# An antibody against a HicB-like antitoxin

How do you grip a surface that asks for several kinds of chemistry at once? Our site has a strand whose backbone offers hydrogen bonds, a proline-rich loop, and a helical face where nonpolar side chains lie beside carboxylates. Covering the greasy parts means finding partners for any polar groups buried along the way.

The target is a bacterial protein containing a HicB-like antitoxin domain: MRTIVIVIERAGKNYSAYAPELPGCIATGSTAAEAEANMRKAVELHLEGMAEDGILTDKTSEVMIRRINVAAR

We start from this antibody Fv: VH: QVQLVQSGGEVKKPGASVKVSCKASGYIFISQIISWVRQAPGQGLEWMGWINPYSGRTNYEQKFQGRVTMTTDTSTGTAYMELRSLTSDDTAVYYCARGGQFVVSSDGEYSTFVWGQGTTVTVSS VL: DIQLTQSPDSLAVSLGERATINCKSSQSLYYRSLKVNELAWYQQKPGQPPKLLIYWASTRDSGVPDRFSGSGSGTDFTLTISSLQAEDVAVYYCQQYSRRTETFGGGTKVDIK

Backbone model:
Amino acid sequence: MRTIVIVIERAGKNYSAYAPELPGCIATGSTAAEAEANMRKAVELHLEGMAEDGILTDKTSEVMIRRINVAAR
Amino acid sequence: QVQLVQSGGEVKKPGASVKVSCKASGYIFISQIISWVRQAPGQGLEWMGWINPYSGRTNYEQKFQGRVTMTTDTSTGTAYMELRSLTSDDTAVYYCARGGQFVVSSDGEYSTFVWGQGTTVTVSS
Amino acid sequence: DIQLTQSPDSLAVSLGERATINCKSSQSLYYRSLKVNELAWYQQKPGQPPKLLIYWASTRDSGVPDRFSGSGSGTDFTLTISSLQAEDVAVYYCQQYSRRTETFGGGTKVDIK
Repeated sequence: MRTIVIVIERAGKNYSAYAPELPGCIATGSTAAEAEANMRKAVELHLEGMAEDGILTDKTSEVMIRRINVAAR
Repeated sequence: QVQLVQSGGEVKKPGASVKVSCKASGYIFISQIISWVRQAPGQGLEWMGWINPYSGRTNYEQKFQGRVTMTTDTSTGTAYMELRSLTSDDTAVYYCARGGQFVVSSDGEYSTFVWGQGTTVTVSS
Repeated sequence: DIQLTQSPDSLAVSLGERATINCKSSQSLYYRSLKVNELAWYQQKPGQPPKLLIYWASTRDSGVPDRFSGSGSGTDFTLTISSLQAEDVAVYYCQQYSRRTETFGGGTKVDIK
């Protein structure tokens, strides 16, 4: 079991997902939930491809995401 | 629209350095590597290396190890390739390219590739 | 590292006839999990950057005429132009794009006989 950080962003009328730790691994969807489901598939395929290339390691750098509330207006 | 726009052509003397820029737009800059490829007049395409804009990691072709430095500025979405100790053999068109993506969509999987327009570097005495 | 060998170095074909270009890889480019070969074909005309024709060995890029086709798997790949047009005079390159490195074939110049 691996933890991979993904980012889902609105892209026009659709959603786009990427993983900073996995260059070139992309997914899209008409909803955020669909983009996430497609991204799970994309990540699994990508990690298997990295294993076939002999470049998959036991660990990637851990990425931390935080939401903070700030006064900015 | 995904685009890579490179800096203008340069004329250099032997022994000098050149730094070519490649401005990316229309996609998430840190989501894919940037490769640099050159082509000497009348010759084929020669891969120089890549940089991962997220991690800063590079992989240089052995021929260029020690002479090339690839960097990025994520705040502007720009990649740079600097080649030092130029000789006439370094006269070429230099391209940046964003590597092919593996995109999963509801309609299936596909890939995309993007190339810059090229930067001509001429090394002459 | 992966080496790509293109053949022939040059090819002259009459208008409307078939042109065939081969690319051989020193290592398999097939990914079992992804079910694709990480092999692309490019067309390049003088003074222009390379133009992508085919990715995943056999998938045409958007807008590429269907007279261009790619085939093969593993180590042996072929680009076919089923009916050569005047605008197809160019140099053609194969490329492998594994996550480790990228490699280009030496190029094949296609001319009209």

Numbering runs sequentially along each chain. Antibody residues carry the label VH or VL, and unlabelled residues are the target's. Nothing here is measured: the structures and the binding effects are all computed predictions.

At the outset, VH CDR-H3 pairs its backbone with G24, I26 and T28. The other VH loops cover Y18, P20 and P23, while VL meets the stretch from L45 to I55. At each step, a script makes swaps in the incumbent, our best design so far.

## The proline loop and the helical face

Step 1 swaps Y to N at VH position 54 and Y to F at VL position 31. Computed binding goes down sharply. VH Y54 rests on P20, and VL Y31 hydrogen-bonds to D53, which phenylalanine cannot do. The variant has no reliable pose, so we cannot tell which loss matters.

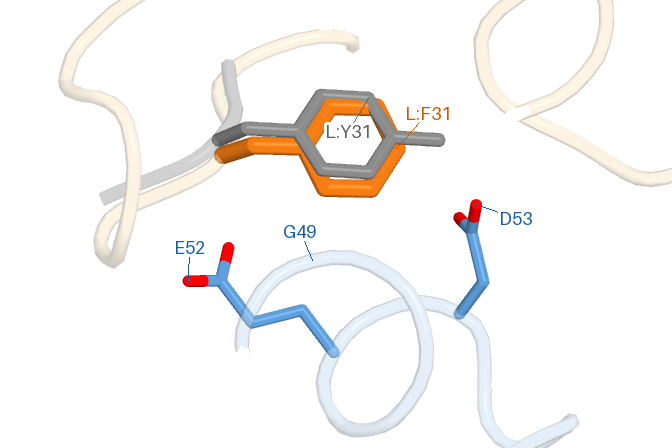
Y to F at VL 31, overlaid on the earlier pose near G49, E52 and D53, with the old side chain gray, the new orange and the target blue. These views use one predicted model apiece and draw its polar contacts as dashes; the text goes by what most predictions agree on, which may be fewer bonds.

Step 2 takes S to Q at VH position 105 and S to V at VL position 33. This is expected to hurt. VL S33 hydrogen-bonds to E52 and the G49 backbone; valine, lacking a hydroxyl, lies against A27 and A42 in a different pose. VH 105 only grazes the target either way.

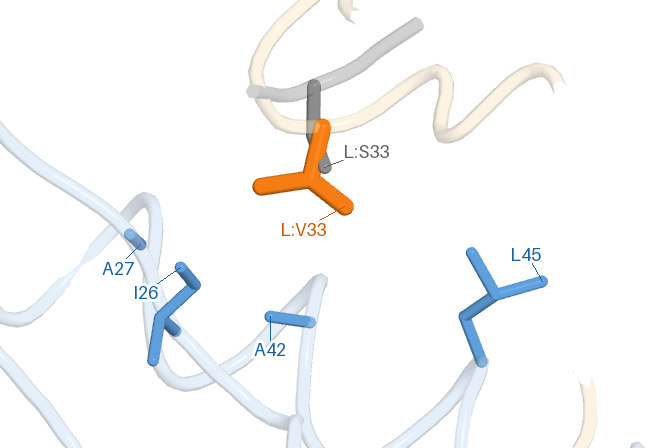
S to V at VL 33, with the old binder overlaid on the new pose near I26, A27, A42 and L45.

In step 3, S to G at VH position 31 accompanies S to V at VL position 33. The pair is predicted to be very damaging, and no dependable pose emerges. VH S31 sits against Y18 and bonds backbone to backbone with G24. Glycine may loosen that arrangement just as VL loses its hydroxyl.

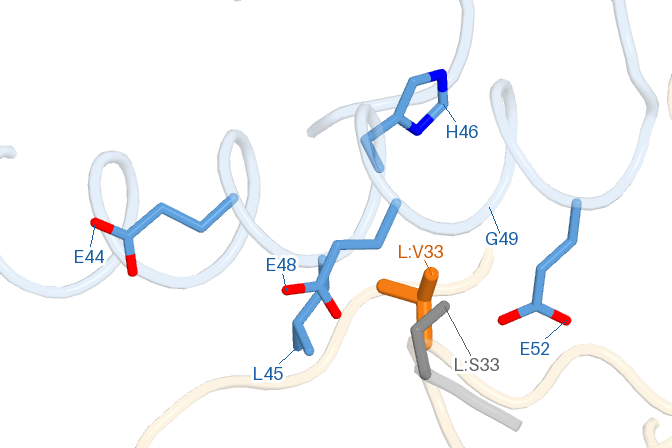
S to V at VL 33, overlaid on the earlier pose near L45, E48, G49 and E52.

Step 4 changes Y to Q at VH position 54 and S to R at VH position 106. By the model, this antibody is far less likely to bind, and its placement is uncertain. The ring on P20 is gone, and arginine may be too long for the spot where VH S106 hydrogen-bonds to E34 and N38.

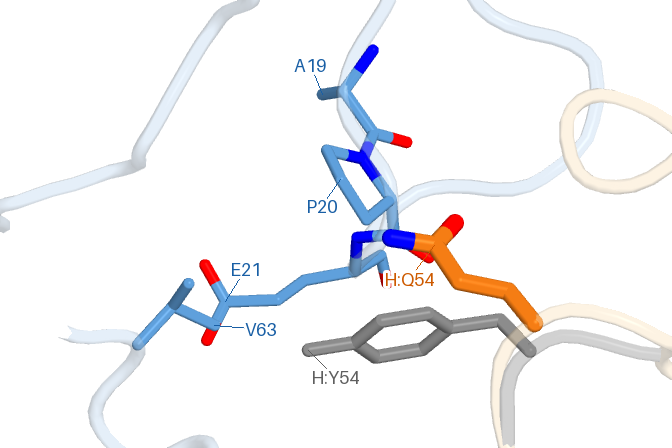
Y to Q at VH 54, overlaid on the earlier pose near P20, E21 and V63.

For step 5, we have F to V at VH position 102 and S to D at VL position 33. Computed binding goes down steeply, with no trustworthy pose. Valine may fall short of L45, which VH F102 reaches, and aspartate would bring negative charge beside E48 and E52.

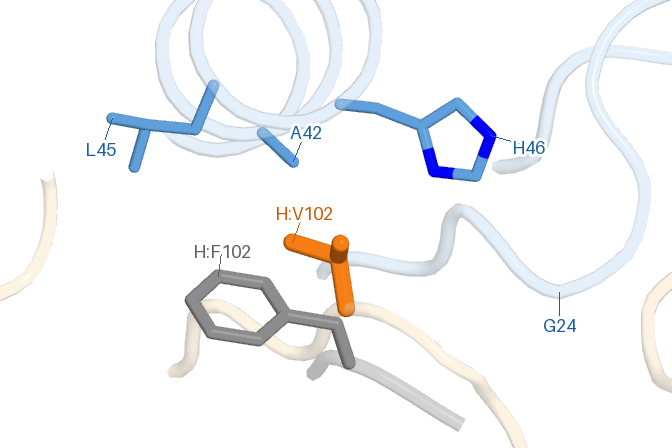
F to V at VH 102, with G24, A42, L45 and H46.

Step 6 combines Y to R at VH position 54 with S to R at VH position 106. This is expected to hurt badly, and the pose is unresolved. With E21 and E34 nearby, arginines might look attractive, but charge apparently does not make up for the tyrosine's packing and the serine's hydrogen bonds.

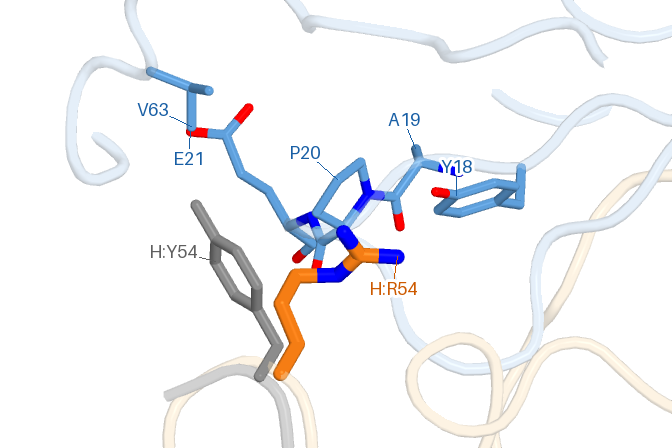
Y to R at VH 54, overlaid on the earlier pose near Y18, P20 and E21.

## Around Y18 and the end of the helix

Step 7 swaps I to V at VH position 30 and R to Y at VL position 100. The predicted damage is large, leaving no credible pose. Valine trims a side chain that touches Y18, while tyrosine replaces an arginine that lies on I55 and hydrogen-bonds to the D53 and G54 backbone.

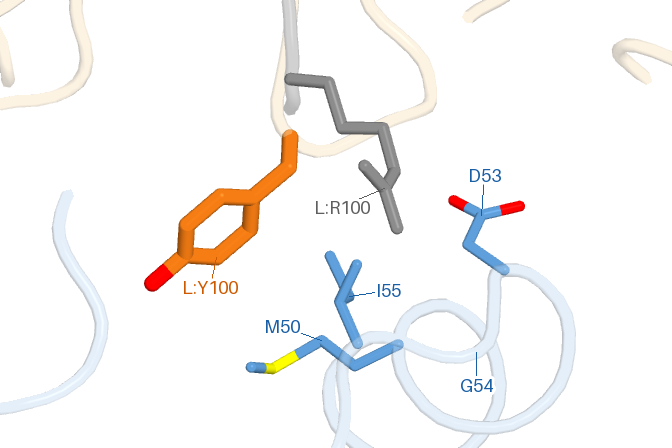
R to Y at VL 100, with M50, D53, G54 and I55.

In step 8, Y to K at VH position 54 comes with Y to H at VL position 31. The model finds binding much less likely and cannot settle on a pose. Lysine offers P20 no flat face, and the shorter histidine may miss D53.

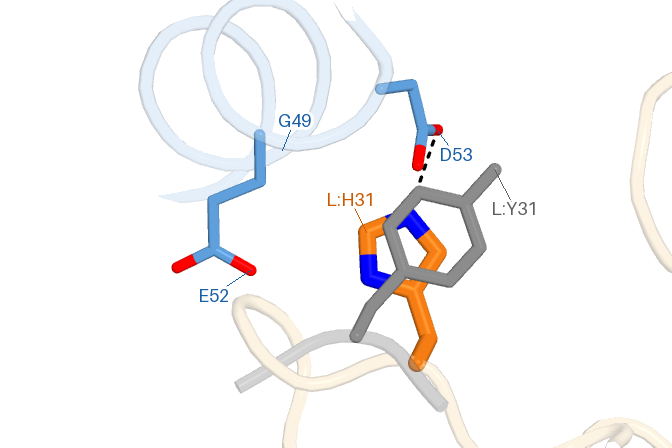
Y to H at VL 31, with G49, E52 and D53.

Step 9 pairs N to F at VH position 52 with R to Y at VL position 100. It is predicted to be tolerated, with binding about unchanged, so the incumbent stays. VH N52 only brushes P23, whereas phenylalanine covers P20 and P23. VL Y100 keeps contact with I55 and D53. But the pose shifts and VH S31 loses its bond to G24, so gains and losses may cancel.

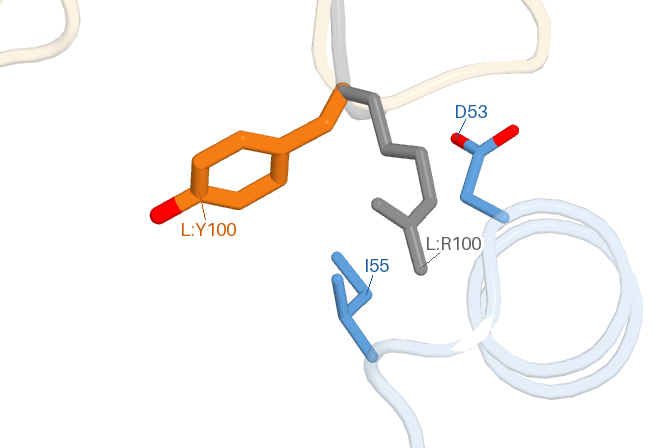
R to Y at VL 100, with the old binder overlaid on the new pose near D53 and I55.

Step 10 makes I to M at VH position 33 and S to Y at VL position 33. Computed binding goes down a long way, and no pose is convincing. Methionine puts a more flexible chain where isoleucine meets P23, and tyrosine may crowd the serine's place by G49 and E52.

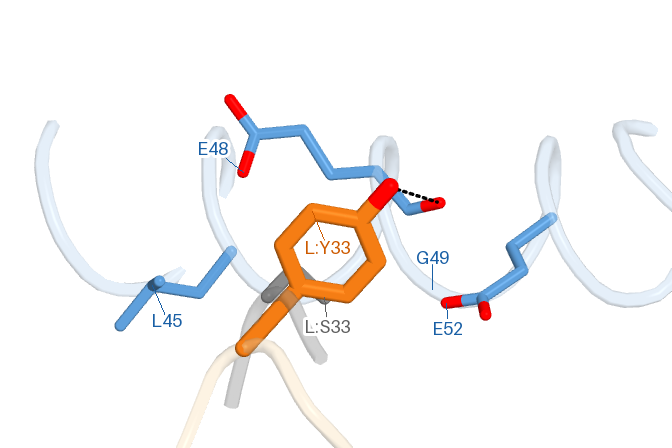
S to Y at VL 33, with L45, E48, G49 and E52.

Step 11 brings I to S at VH position 28 and I to Y at VH position 33. This is expected to help, and it becomes the incumbent. The serine keeps isoleucine's contact with Y18 and adds a hydrogen bond to E9. The tyrosine stays on P23, plausibly because aromatic rings stack well on proline, and VH I30 now reaches P20. Either swap could be responsible.

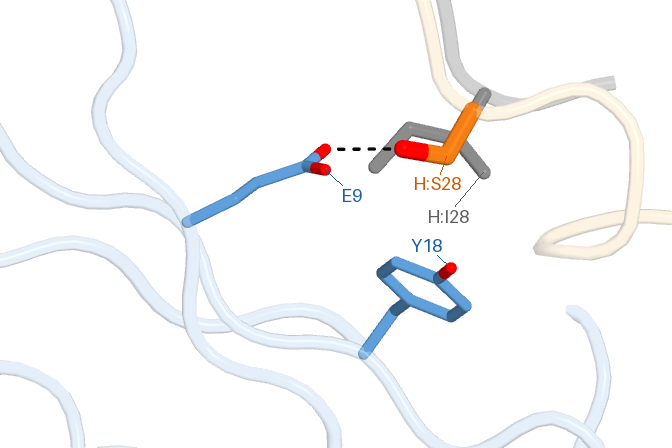
I to S at VH 28, with E9 and Y18.

## The flanks of the strand

Step 12 tries Y to S at VH position 54 and R to T at VL position 99. Against the new incumbent, it is predicted to be severely damaging, without a reliable pose. Both side chains shrink, probably uncovering P20 on one side and, on the other, G49 and M50, where VL R99 lies.

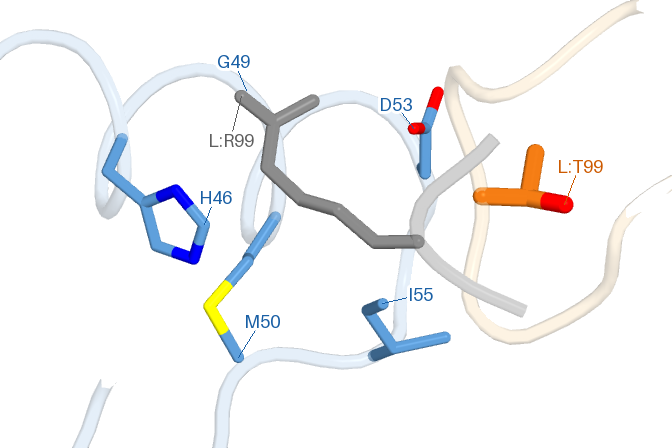
R to T at VL 99, with G49, M50, D53 and I55.

Step 13 joins Y to N at VH position 54 with R to G at VL position 32. Binding is far less likely, by the model, and the pose is uncertain. VL R32 bonds to E52 through its backbone, which glycine retains but may leave too mobile. And once more, P20 loses its aromatic partner.

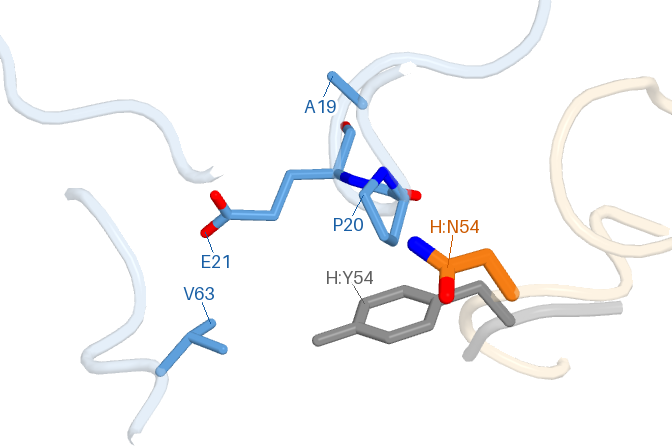
Y to N at VH 54, overlaid on the earlier pose near P20, E21 and V63.

In step 14, the swaps are S to T at VH position 106 and L to N at VL position 34. Computed binding goes down. Threonine keeps a hydroxyl yet loses the serine's bond to E34, perhaps because its methyl group turns it away. Asparagine scarcely reaches L45, giving up leucine's nonpolar contact.

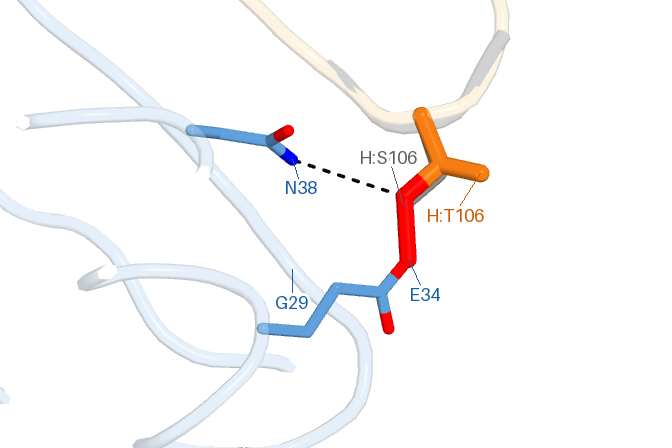
S to T at VH 106, with G29, E34 and N38.

## The acidic patch and the strand edge

Step 15 swaps Q to S at VH position 32 and Y to K at VL position 31. The pair is predicted to be advantageous, and we carry both forward. Lysine still lies along E52 and D53, but turns tyrosine's hydrogen bond with D53 into a salt bridge. That seems the likelier source of the gain, since the serine largely withdraws from G24 and VL R99 loses contacts too.

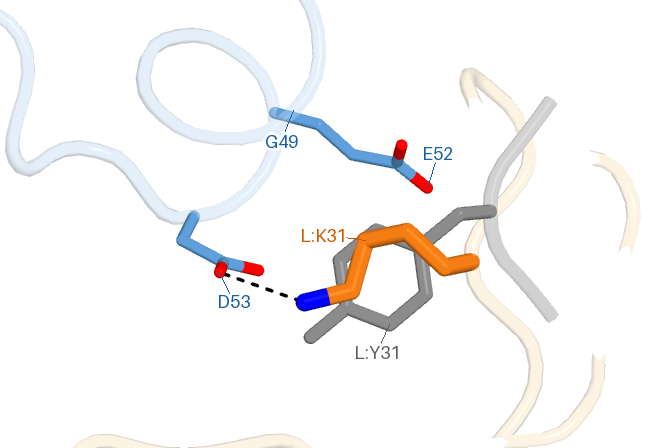
Y to K at VL 31, with G49, E52 and D53.

Step 16 takes S to K at VH position 31 and S to N at VL position 33. This is expected to hurt. The lysine gains a salt bridge to E9, a hydrogen bond to S16 and contact with I26. But asparagine bonds to the L45 backbone instead of G49 and E52, and VL K31 and VL R32 lose contacts at the acidic patch. Those losses may outweigh the gains.

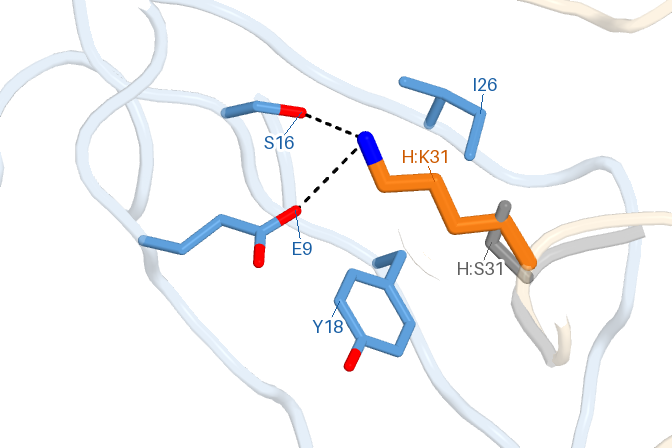
S to K at VH 31, with E9, S16, Y18 and I26.

Step 17 changes F to L at VH position 102 and K to R at VL position 31. Computed binding goes up, and this variant takes over as incumbent. Leucine preserves the backbone pairing and the contact with L45. Arginine's broad, charged head bridges E52 as well as D53 and hydrogen-bonds to the G49 backbone. That plausibly repays the side-chain bonds VL S33 loses, though we cannot separate the swaps.

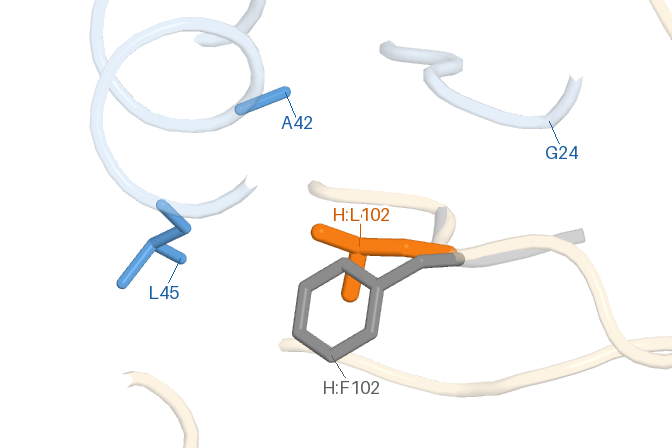
F to L at VH 102, with G24, A42 and L45.

Step 18 puts in S to I at VH position 31 and S to L at VH position 32. The result is much less likely to bind, by the model. Isoleucine touches I26 but forfeits the serine's contact with Y18 and backbone bond to G24. Leucine, like the serine before it, merely grazes P23 and G24, so the added bulk seems to disturb the loop for little return.

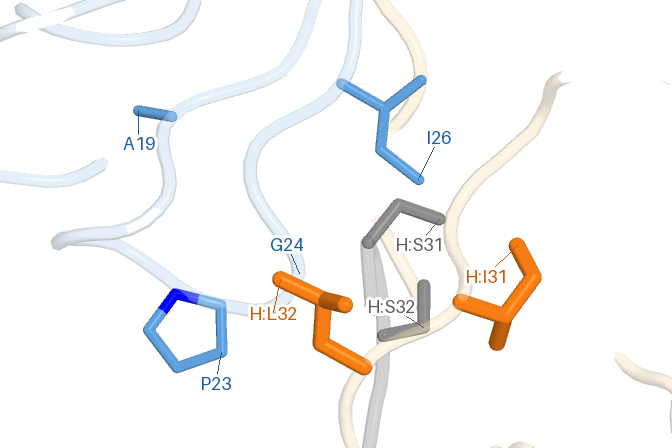
S to I at VH 31 and S to L at VH 32, with the old binder overlaid on the new pose near P23, G24 and I26.

## The whole interface

The best design comes from step 17. It carries VH S28, S32, Y33 and L102 with VL R31, has a confidently modelled interface, and is predicted to bind far better than the start.

Its sequence is: VH: QVQLVQSGGEVKKPGASVKVSCKASGYSFISSYISWVRQAPGQGLEWMGWINPYSGRTNYEQKFQGRVTMTTDTSTGTAYMELRSLTSDDTAVYYCARGGQLVVSSDGEYSTFVWGQGTTVTVSS VL: DIQLTQSPDSLAVSLGERATINCKSSQSLYRRSLKVNELAWYQQKPGQPPKLLIYWASTRDSGVPDRFSGSGSGTDFTLTISSLQAEDVAVYYCQQYSRRTETFGGGTKVDIK

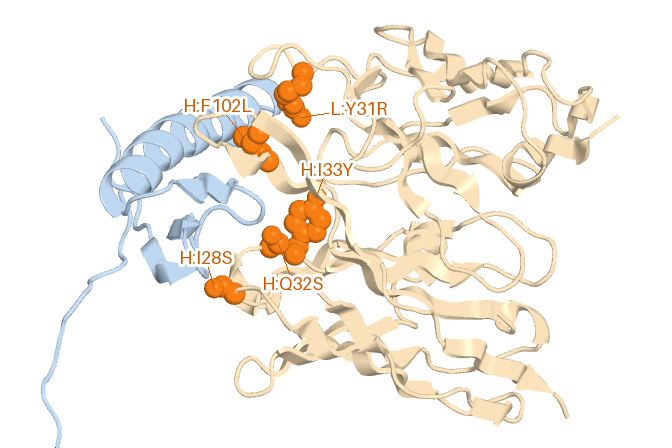
The final complex, with the target pale blue, the binder pale orange and side chains that differ from the start as orange spheres.

So what does this target want? Every swap comes with a companion, so preferences at single positions remain inferences. The predictions favor a CDR-H3 that pairs with the strand through VH 102 and 104, with leucine or phenylalanine at VH 102 reaching L45 alongside VL L34. They keep VH S106 bonded to E34 and N38, and VH E109 paired with K41.

On one flank, they favor tyrosines at VH 33 and 54 over the prolines, a hydroxyl at VH 28 for E9, and serine at VH 31 beside Y18 and G24. On the other, they favor a long positive side chain at VL 31 for E52 and D53, with serine kept at VL 33.

They argue against trading VH Y54 for a nonaromatic polar residue, loading VH 31 and 32 with nonpolar bulk, or putting a large or acidic side chain at VL 33. Positive charge looks most useful where it meets a carboxylate without disturbing the contacts around it.